Mutating an antibody against ribosomal protein uL29, residue by residue

The target is the large ribosomal subunit protein uL29 from the PVC group of bacteria; the sequence shown may be one domain of it. The binder is an antibody Fv with a heavy chain (HC) and a light chain (LC), each numbered sequentially from its first residue.

Target sequence: MLKASELKNQSTEELEGMYEDLCRDIFELTSELRVSRKLEKPHELKEKKKDRARILTVLRQKSDEGSTK

Starting antibody: VH: QVQLKESGPGLVAPSQSLSITCTVSGFSLTSYAVNWIRQPPGKGLEWLGMILSGGYADYNSALKSRLSITKDNSKSQVFLKMNSLQTDDTARYYCARNTNFYDSDRQFDYWGQGTLVTVSA VL: DIQMTQTTSSLSASLGDRVTISCRASHDIDIFLNWYQQKPDGTLKLLIYYTDDLQSGVPSRFSGSGSGTDYSLTISNLEQEDVATYFCQQSDEEPLTFGGGTKLEIK

In silico complex, binder last:
């Protein structure tokens, strides 16, 4: 679980890397669920989706700050 | 004891502009996004837009050309302005905050009581 | 825009009943579905967020479920204070949109 203060201190490049990693993890967990019909840690998928949404918001905020100048 | 309270004009003539102030207490506007939602009498809820903790405003695209959301962090106030009012803009207008200091957590845990705005000739 | 549909506009039930309120999205909204209670005086309260996370201070007789496009709010052991209109809201994409509401009455 990611905290907003931790995300705000990351660079755009670091956040983009985290986003791509989460997308990969979510895809793999979703694929595992479809094939195996169960997950070892069912709450992990939901938490990763929440974290991905939080990263997207911080990335948008950083983009907006840059574009205003 | 988080609180939000809307203050508006009550009655507005068509083609005029609406200004509503949301005064907040118990939290900082630098930490939480605030949203505007309206409800026409006897109808459902419509999200109008929000202002993020950092000051960026997002708008419902259907209304964006008529809306402006701003804030004054030091006064704990958020402002809604809507131009070119018509009778179908008659509604109860609410302000509500995001549940956590994450702008992405777009569920609204505290709401104001709402203020009725009637648009009538 | 994602349309949110609550096909039941009003519902009557007895004290102690278990009721289920349905909400359907026009597109897959993943986990990003919230539930609100609006009391007759117009006051609004968050009940459930992210499909099934219970908001602090909300009685455990409220629960949420669903995935994809189909979501439900369940109230077990219905009480008089539960007389309200219930709205779902998606937070997957902007504009944020609400269902039309389901008015719950005690008969």

The structures and the binding outcomes described here are all computed by a structure prediction model; none has been measured in an experiment.

The first variant carries the mutation Y50K in LC and is predicted to bind worse than the parent sequence, a term used throughout for the best design so far. LC Y50 sits in CDR-L2, where its backbone hydrogen-bonds to target K46 and its ring lies against target K46 and K50. With lysine, the model finds no reliable placement, so the new contacts cannot be read. A likely reason is that lysine gives up the aromatic ring and brings a positive charge to two target lysines. The parent keeps Y50.

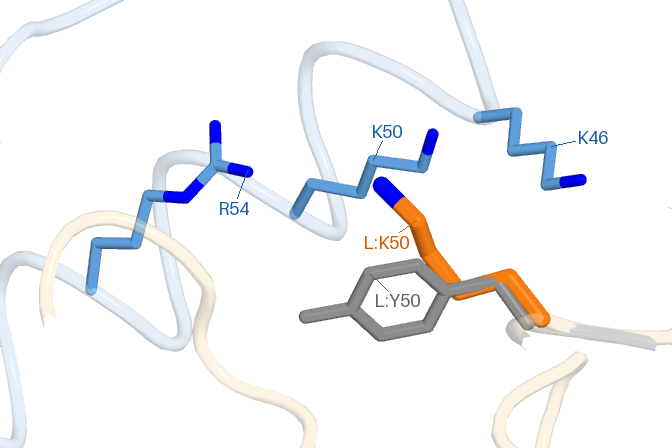
LC Y50K laid onto the parent's pose, with the old side chain in gray, the new one in orange and target residues K46, K50 and R54 in blue. Only one of the repeated predictions is pictured each time, with dashes for its possible hydrogen bonds; the text follows the consensus of the predictions, so the two can differ.

The next variant has D103S in HC, and its predicted binding is probably reduced, though the call is not a firm one. HC D103 belongs to CDR-H3 and hydrogen-bonds to target Q61. The variant's pose is too uncertain to show what serine does instead. Serine is polar but shorter and uncharged, so it may simply fail to replace the aspartate's contact. D103 stays.

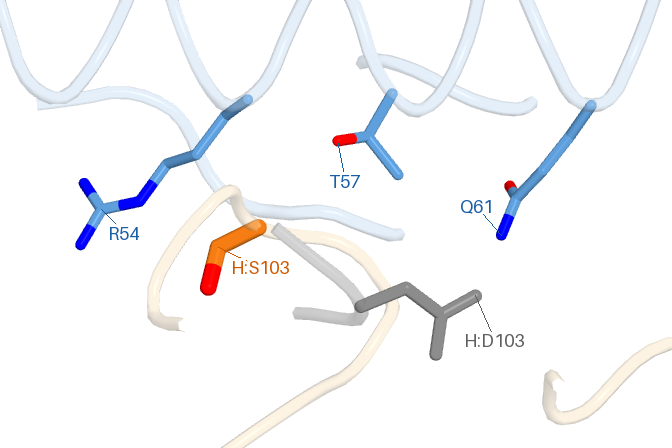
HC D103S laid onto the parent's pose, near target residues R54, T57 and Q61.

Two mutations come together in the following variant, Y56L in HC and D52Y in LC, and the modelled interaction gets weaker. In the parent, HC Y56 in CDR-H2 rests against target D64, while LC D52 in CDR-L2 forms a salt bridge with target K46. No dependable pose emerges for the double variant. Tyrosine has no negative charge with which to keep the salt bridge, which may contribute, but the pair cannot be separated here. Neither change is carried forward.

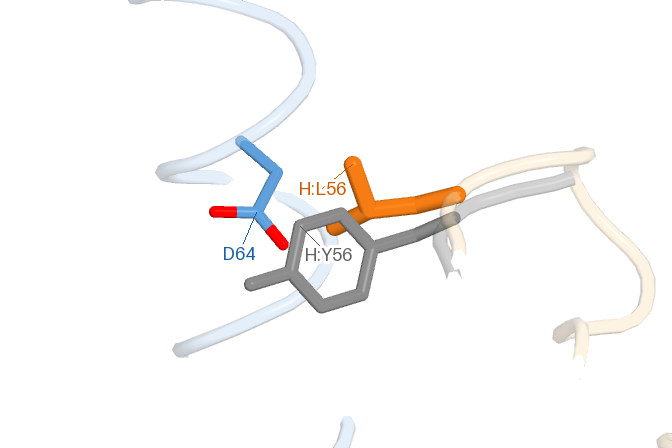
HC Y56L, from the variant that also carries LC D52Y, laid onto the parent's pose beside target D64.

E94L in LC is tested next, and it is predicted to bind far better than the parent sequence. E94 lies in CDR-L3, only marginally near target R60, and the leucine that replaces it makes no lasting contact with the target. Elsewhere, HC D103 gains a salt bridge with target K8. Other contacts disappear: the salt bridge from HC D58 to target R60, the contact of HC F101 with A4 and that of HC Y102 with K3. This mixed exchange does not account for so large a gain, and the cause remains open. L94 is now part of the parent sequence.

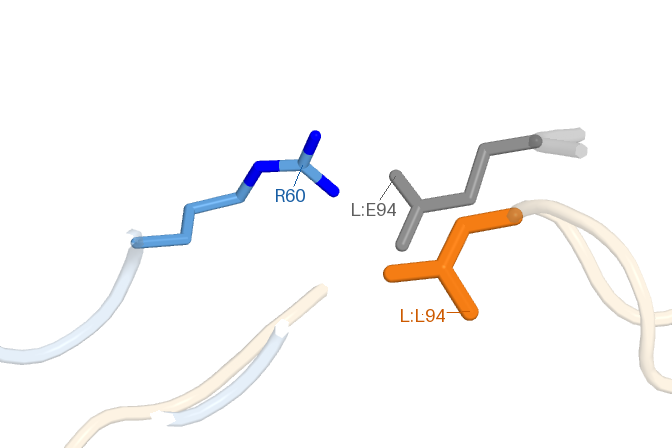
LC E94L in CDR-L3, shown with target R60.

With L94 in place, LC position 50 is revisited as Y50F, and predicted binding is improved. Phenylalanine keeps everything listed for the tyrosine: the backbone hydrogen bond to target K46 and the packing against K46 and K50. HC Y56 also comes to rest on target E65. The two residues differ only by a hydroxyl group, so the aromatic ring seems to be the useful part here, which also fits the poorer prediction for lysine. F50 joins the parent sequence.

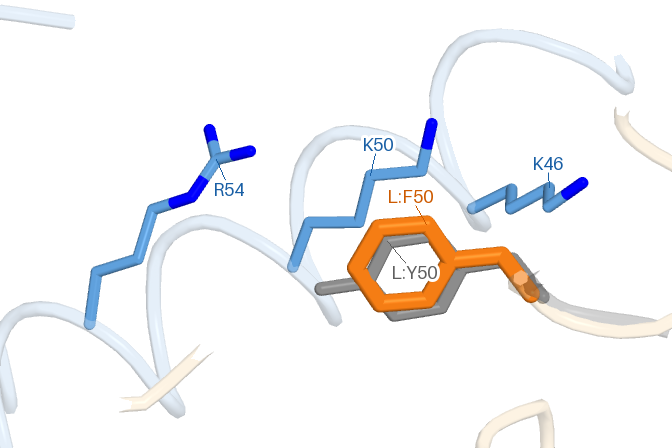
LC Y50F in CDR-L2, shown with target residues K46, K50 and R54.

The next variant changes two CDR-H3 residues of HC, Y102A and S104N, and is predicted to bind far worse. The side chain of Y102 hydrogen-bonds to the backbone of target L2 and its ring covers K3, A4, L7 and R54; S104 sits against R54 and T57. The variant has no pose that can be trusted. Alanine is too small to fill the tyrosine's place and has no polar group to offer L2, a plausible source of the loss, although the share due to S104N is unknown. Both original residues remain.

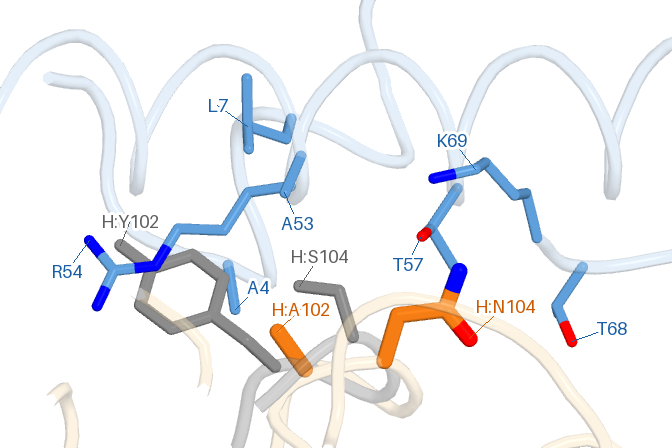
HC Y102A and S104N laid onto the parent's pose, with target residues A4, L7, A53, R54, T57, T68 and K69.

Another pair follows, R106H in HC and D53Q in LC, and it is predicted to destabilize the complex strongly. HC R106, in CDR-H3, has only marginal contact with target T57, T68 and K69. LC D53, in CDR-L2, makes salt bridges with both K46 and K50. The model gives no clear position for either new side chain. Glutamine is close to aspartate in character but neutral, so it cannot form those salt bridges; whether this or the histidine matters more is not settled by the pair. The parent is unchanged.

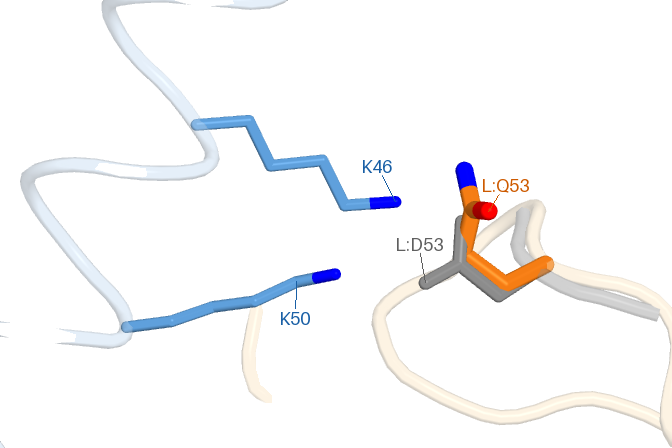
LC D53Q, from the variant that also carries HC R106H, laid onto the parent's pose near target K46 and K50.

S53Q in HC and D52W in LC are then tried together, and the modelled interaction gets much weaker. HC S53, in CDR-H2, hydrogen-bonds to target K8, and LC D52 holds its salt bridge with K46. Once again the variant lacks a pose firm enough to interpret. Tryptophan is bulky and uncharged, so it cannot pair with the lysine as aspartate does, but the larger glutamine at position 53 may also be at fault. The parent retains S53 and D52.

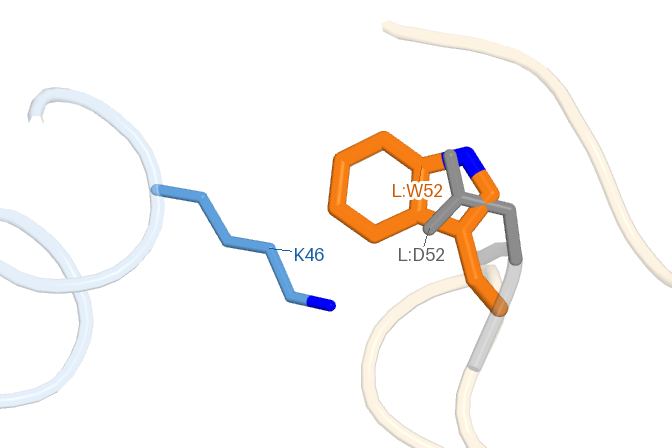
LC D52W, from the variant that also carries HC S53Q, shown with target K46.

HC position 56 is now changed alone, by Y56F, and predicted binding is essentially unchanged. The tyrosine lies against target E65 and G66; the phenylalanine keeps only a slight contact with E65. The hydroxyl group, and much of this contact, therefore seem to matter little to the prediction. With nothing gained, the parent sequence keeps Y56.

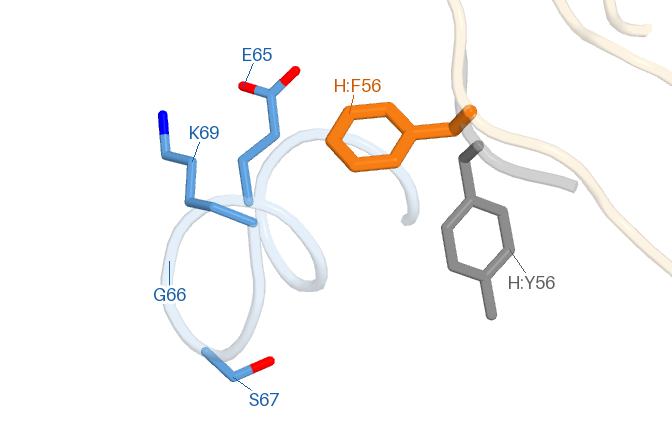
HC Y56F in CDR-H2, shown with target residues E65, G66, S67 and K69.

D30G in LC is the next mutation, and the variant is predicted to bind worse. D30 sits in CDR-L1, where it packs against target K49 and forms a salt bridge with it. Glycine has no side chain to do either, and no stable contact with the target remains at this position. The binder also settles in a shifted pose, in which HC Y56 no longer rests on E65. Loss of the charge pair with K49 is the simplest explanation. D30 stays.

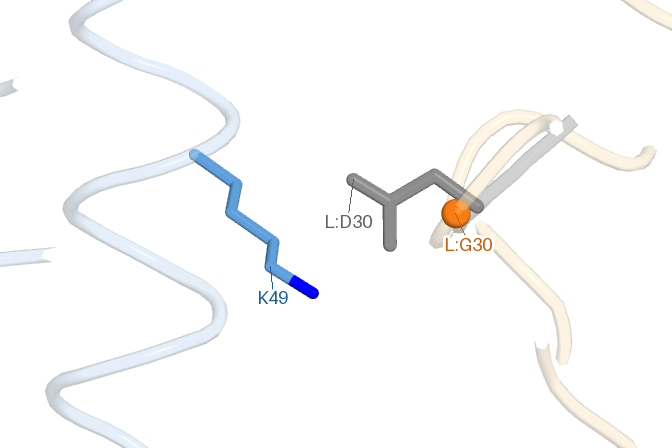
LC D30G in CDR-L1, shown with target K49.

The following variant has the single mutation Y102D in HC, and it is predicted to weaken binding greatly. The parent's tyrosine bonds to the backbone of target L2 and spreads over K3, A4, L7 and R54. No pose for the aspartate is reliable. Aspartate is much smaller and has no aromatic ring, so it probably cannot cover the same surface. This drop comes from position 102 alone, without any help from S104. Y102 is retained.

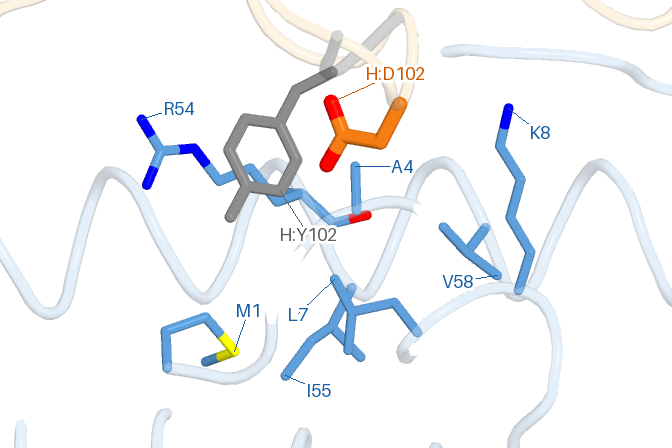
HC Y102D laid onto the parent's pose, with target residues M1, A4, L7, K8, R54, I55 and V58.

LC position 50 changes again, this time by F50M, and the complex is predicted to be far less stable. The phenylalanine packs against target K46 and K50, while its backbone hydrogen-bonds to K46. Methionine is also hydrophobic, yet the model cannot place it with any certainty. What it lacks is the flat aromatic ring, and that appears to be what the two lysines favor. F50 remains in the parent.

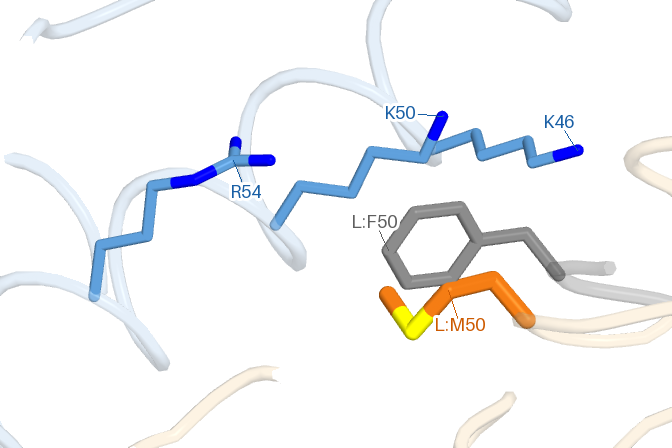
LC F50M in CDR-L2, shown with target residues K46, K50 and R54.

Next come L52R in HC and D53Y in LC, in one variant, which is predicted to bind far worse. HC L52, in CDR-H2, has only a faint contact with target Q61 and T68, whereas LC D53 bridges K46 and K50. The resulting pose is not dependable. Tyrosine cannot supply the negative charge that the two lysines meet in the parent, which is a likely part of the problem; the effect of the added arginine cannot be told apart. Neither mutation is kept.

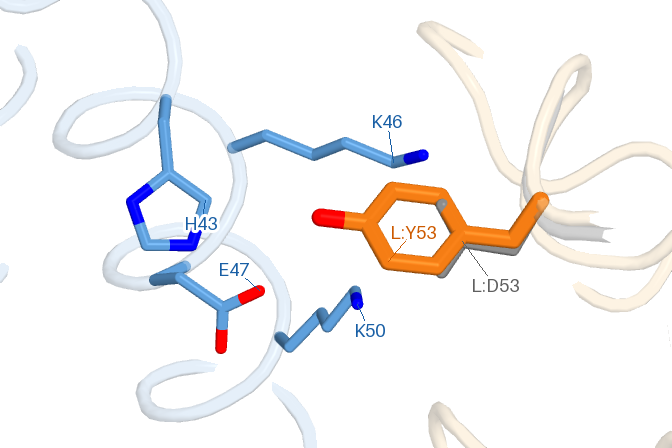
LC D53Y, from the variant that also carries HC L52R, laid onto the parent's pose near target residues H43, K46, E47 and K50.

D103L in HC follows, and predicted binding is greatly reduced. In the parent, D103 forms a salt bridge with target K8 and a hydrogen bond with Q61. Leucine instead packs against T57, and the pose shifts. HC F101 gains contact with A4, K8 and Q61, but HC S53 loses its hydrogen bond to K8, Y56 leaves E65 and S104 leaves R54. The new hydrophobic contacts evidently do not make up for the lost polar ones, probably because leucine can neither pair with a lysine nor hydrogen-bond to a glutamine. D103 stays.

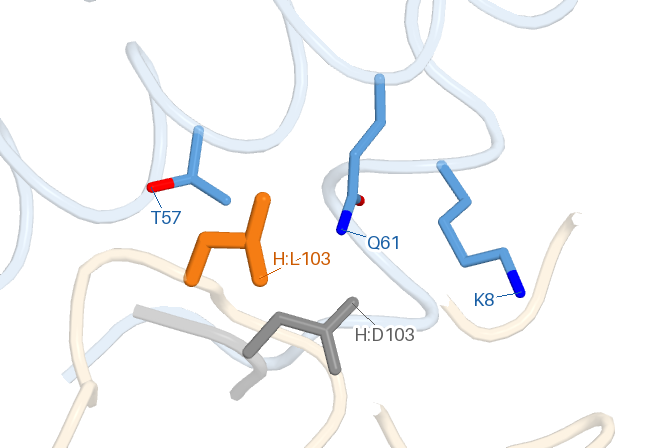
HC D103L in CDR-H3, shown with target residues K8, T57 and Q61.

In the next variant, LC position 30 receives a large side chain through D30F, and the modelled interaction gets much weaker. Aspartate's packing and salt bridge with target K49 are what is at stake, and no trustworthy pose shows what replaces them. Phenylalanine has size but no charge, so bulk alone does not seem to satisfy K49. The parent sequence keeps D30.

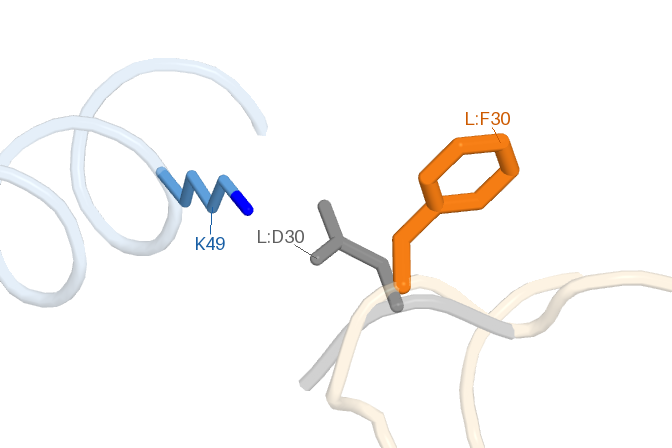
LC D30F laid onto the parent's pose beside target K49.

F101M in HC and Y49D in LC are made together, and this variant is predicted to bind better. HC position 101, in CDR-H3, grazes target A4 both before and after the change. LC position 49 is a framework residue with no lasting contact to the target in either form. The contacts therefore do not explain the gain, and nothing shows which mutation is responsible, or whether both are. M101 and D49 enter the parent sequence together.

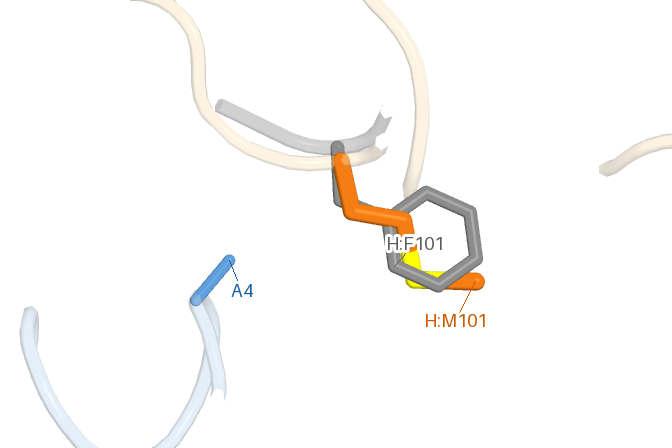
HC F101M, from the variant that also carries LC Y49D, shown with target A4.

D53Q in LC is now tested by itself, and it is predicted to bind far worse. Aspartate's salt bridges with target K46 and K50 are gone; glutamine has only a slight contact with K46, and neighboring LC F50 no longer packs against that lysine. Glutamine is polar and only a little larger, so the missing negative charge is the likeliest cause. Here the loss belongs to position 53 alone. D53 stays in the parent.

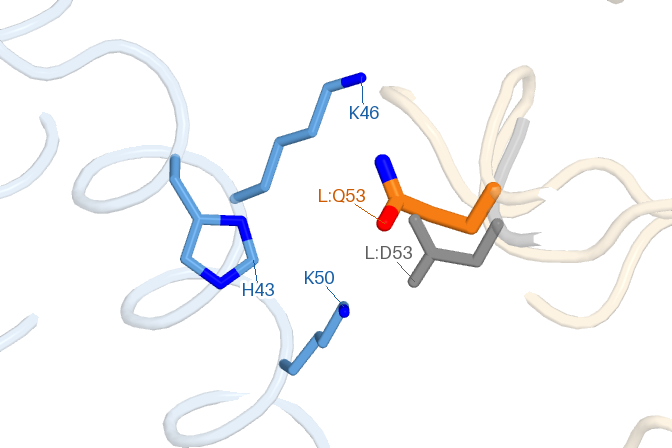
LC D53Q in CDR-L2, shown with target residues H43, K46 and K50.

Y102D in HC is repeated in the updated parent, and again the complex is predicted to be far less stable. This time the aspartate can be seen: it sits against target A4 and forms a salt bridge with R54, in a shifted pose. The tyrosine's hydrogen bond to the backbone of L2 and its contact with K3 are lost. A new charge pair evidently does not compensate, which suggests that the larger aromatic side chain is what this spot needs. Y102 is kept.

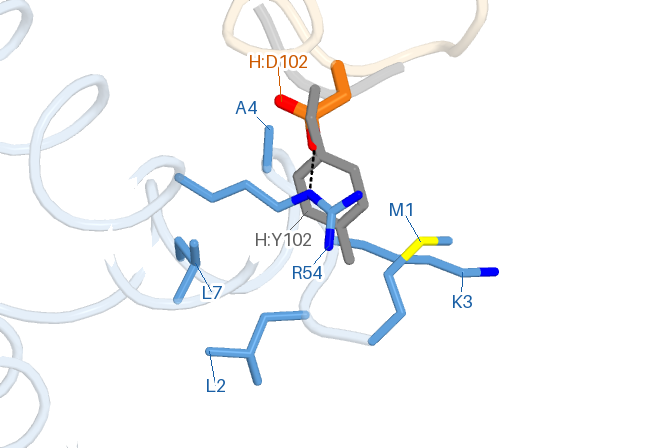
HC Y102D in CDR-H3, shown with target residues M1, L2, K3, A4, L7 and R54.

The best design overall is therefore the parent that carries F101M in HC and Y49D, Y50F and E94L in LC. It is predicted to bind far better than the starting antibody.

Best design: VH: QVQLKESGPGLVAPSQSLSITCTVSGFSLTSYAVNWIRQPPGKGLEWLGMILSGGYADYNSALKSRLSITKDNSKSQVFLKMNSLQTDDTARYYCARNTNMYDSDRQFDYWGQGTLVTVSA VL: DIQMTQTTSSLSASLGDRVTISCRASHDIDIFLNWYQQKPDGTLKLLIDFTDDLQSGVPSRFSGSGSGTDYSLTISNLEQEDVATYFCQQSDELPLTFGGGTKLEIK

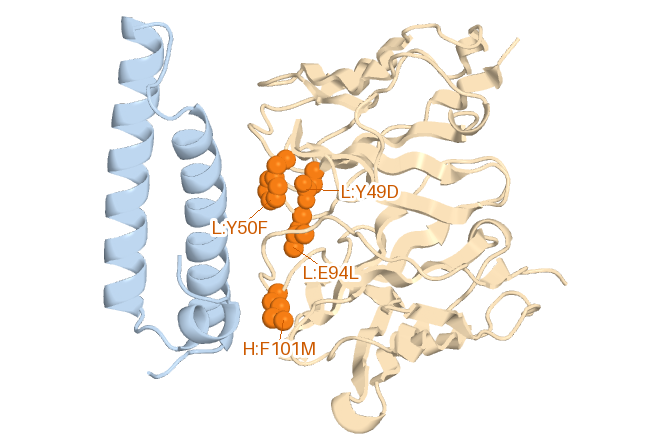
The whole complex of the best design, with the target in pale blue, the binder in pale orange and the side chains that differ from the start as orange spheres.

The predictions favor a binder that answers this target's basic surface with well-placed negative charge. In LC, D30 faces target K49 and D53 faces K46 and K50. Changing either one alone is costly in the model, whether the substitute is tiny, bulky or merely neutral. LC D52, paired with K46, probably belongs to the same group, but it is only ever changed alongside an HC residue, so its own weight is unproven. In HC, D103 also calls for an acidic side chain, to reach K8 and Q61: leucine is predicted to be much worse there, and serine probably worse.

Two positions call for an aromatic ring. At LC 50, beside K46 and K50, phenylalanine is favored over tyrosine, while lysine and methionine both do worse. At HC 102, tyrosine covers K3, A4 and R54 and bonds to the backbone of L2; aspartate fails there twice, even when it finds a salt bridge of its own.

Other positions teach less. HC Y56 tolerates phenylalanine, so its hydroxyl is dispensable in the model. Leucine at LC 94 brings a large predicted gain, and the pair M101 in HC and D49 in LC a further one, but the contacts explain neither. HC S53 and S104 touch the target yet are changed only in pairs, so caution is wiser than a rule. HC D105, which pairs with R54, and LC I31 and F32, which pack against the helix at K46, K49 and A53, are never varied.

What the predictions advise against is clearest at the tested contacts: removing the acids that meet the lysines, trading the aromatic residues for small, charged or flexible ones, and expecting a new contact nearby to repay the loss.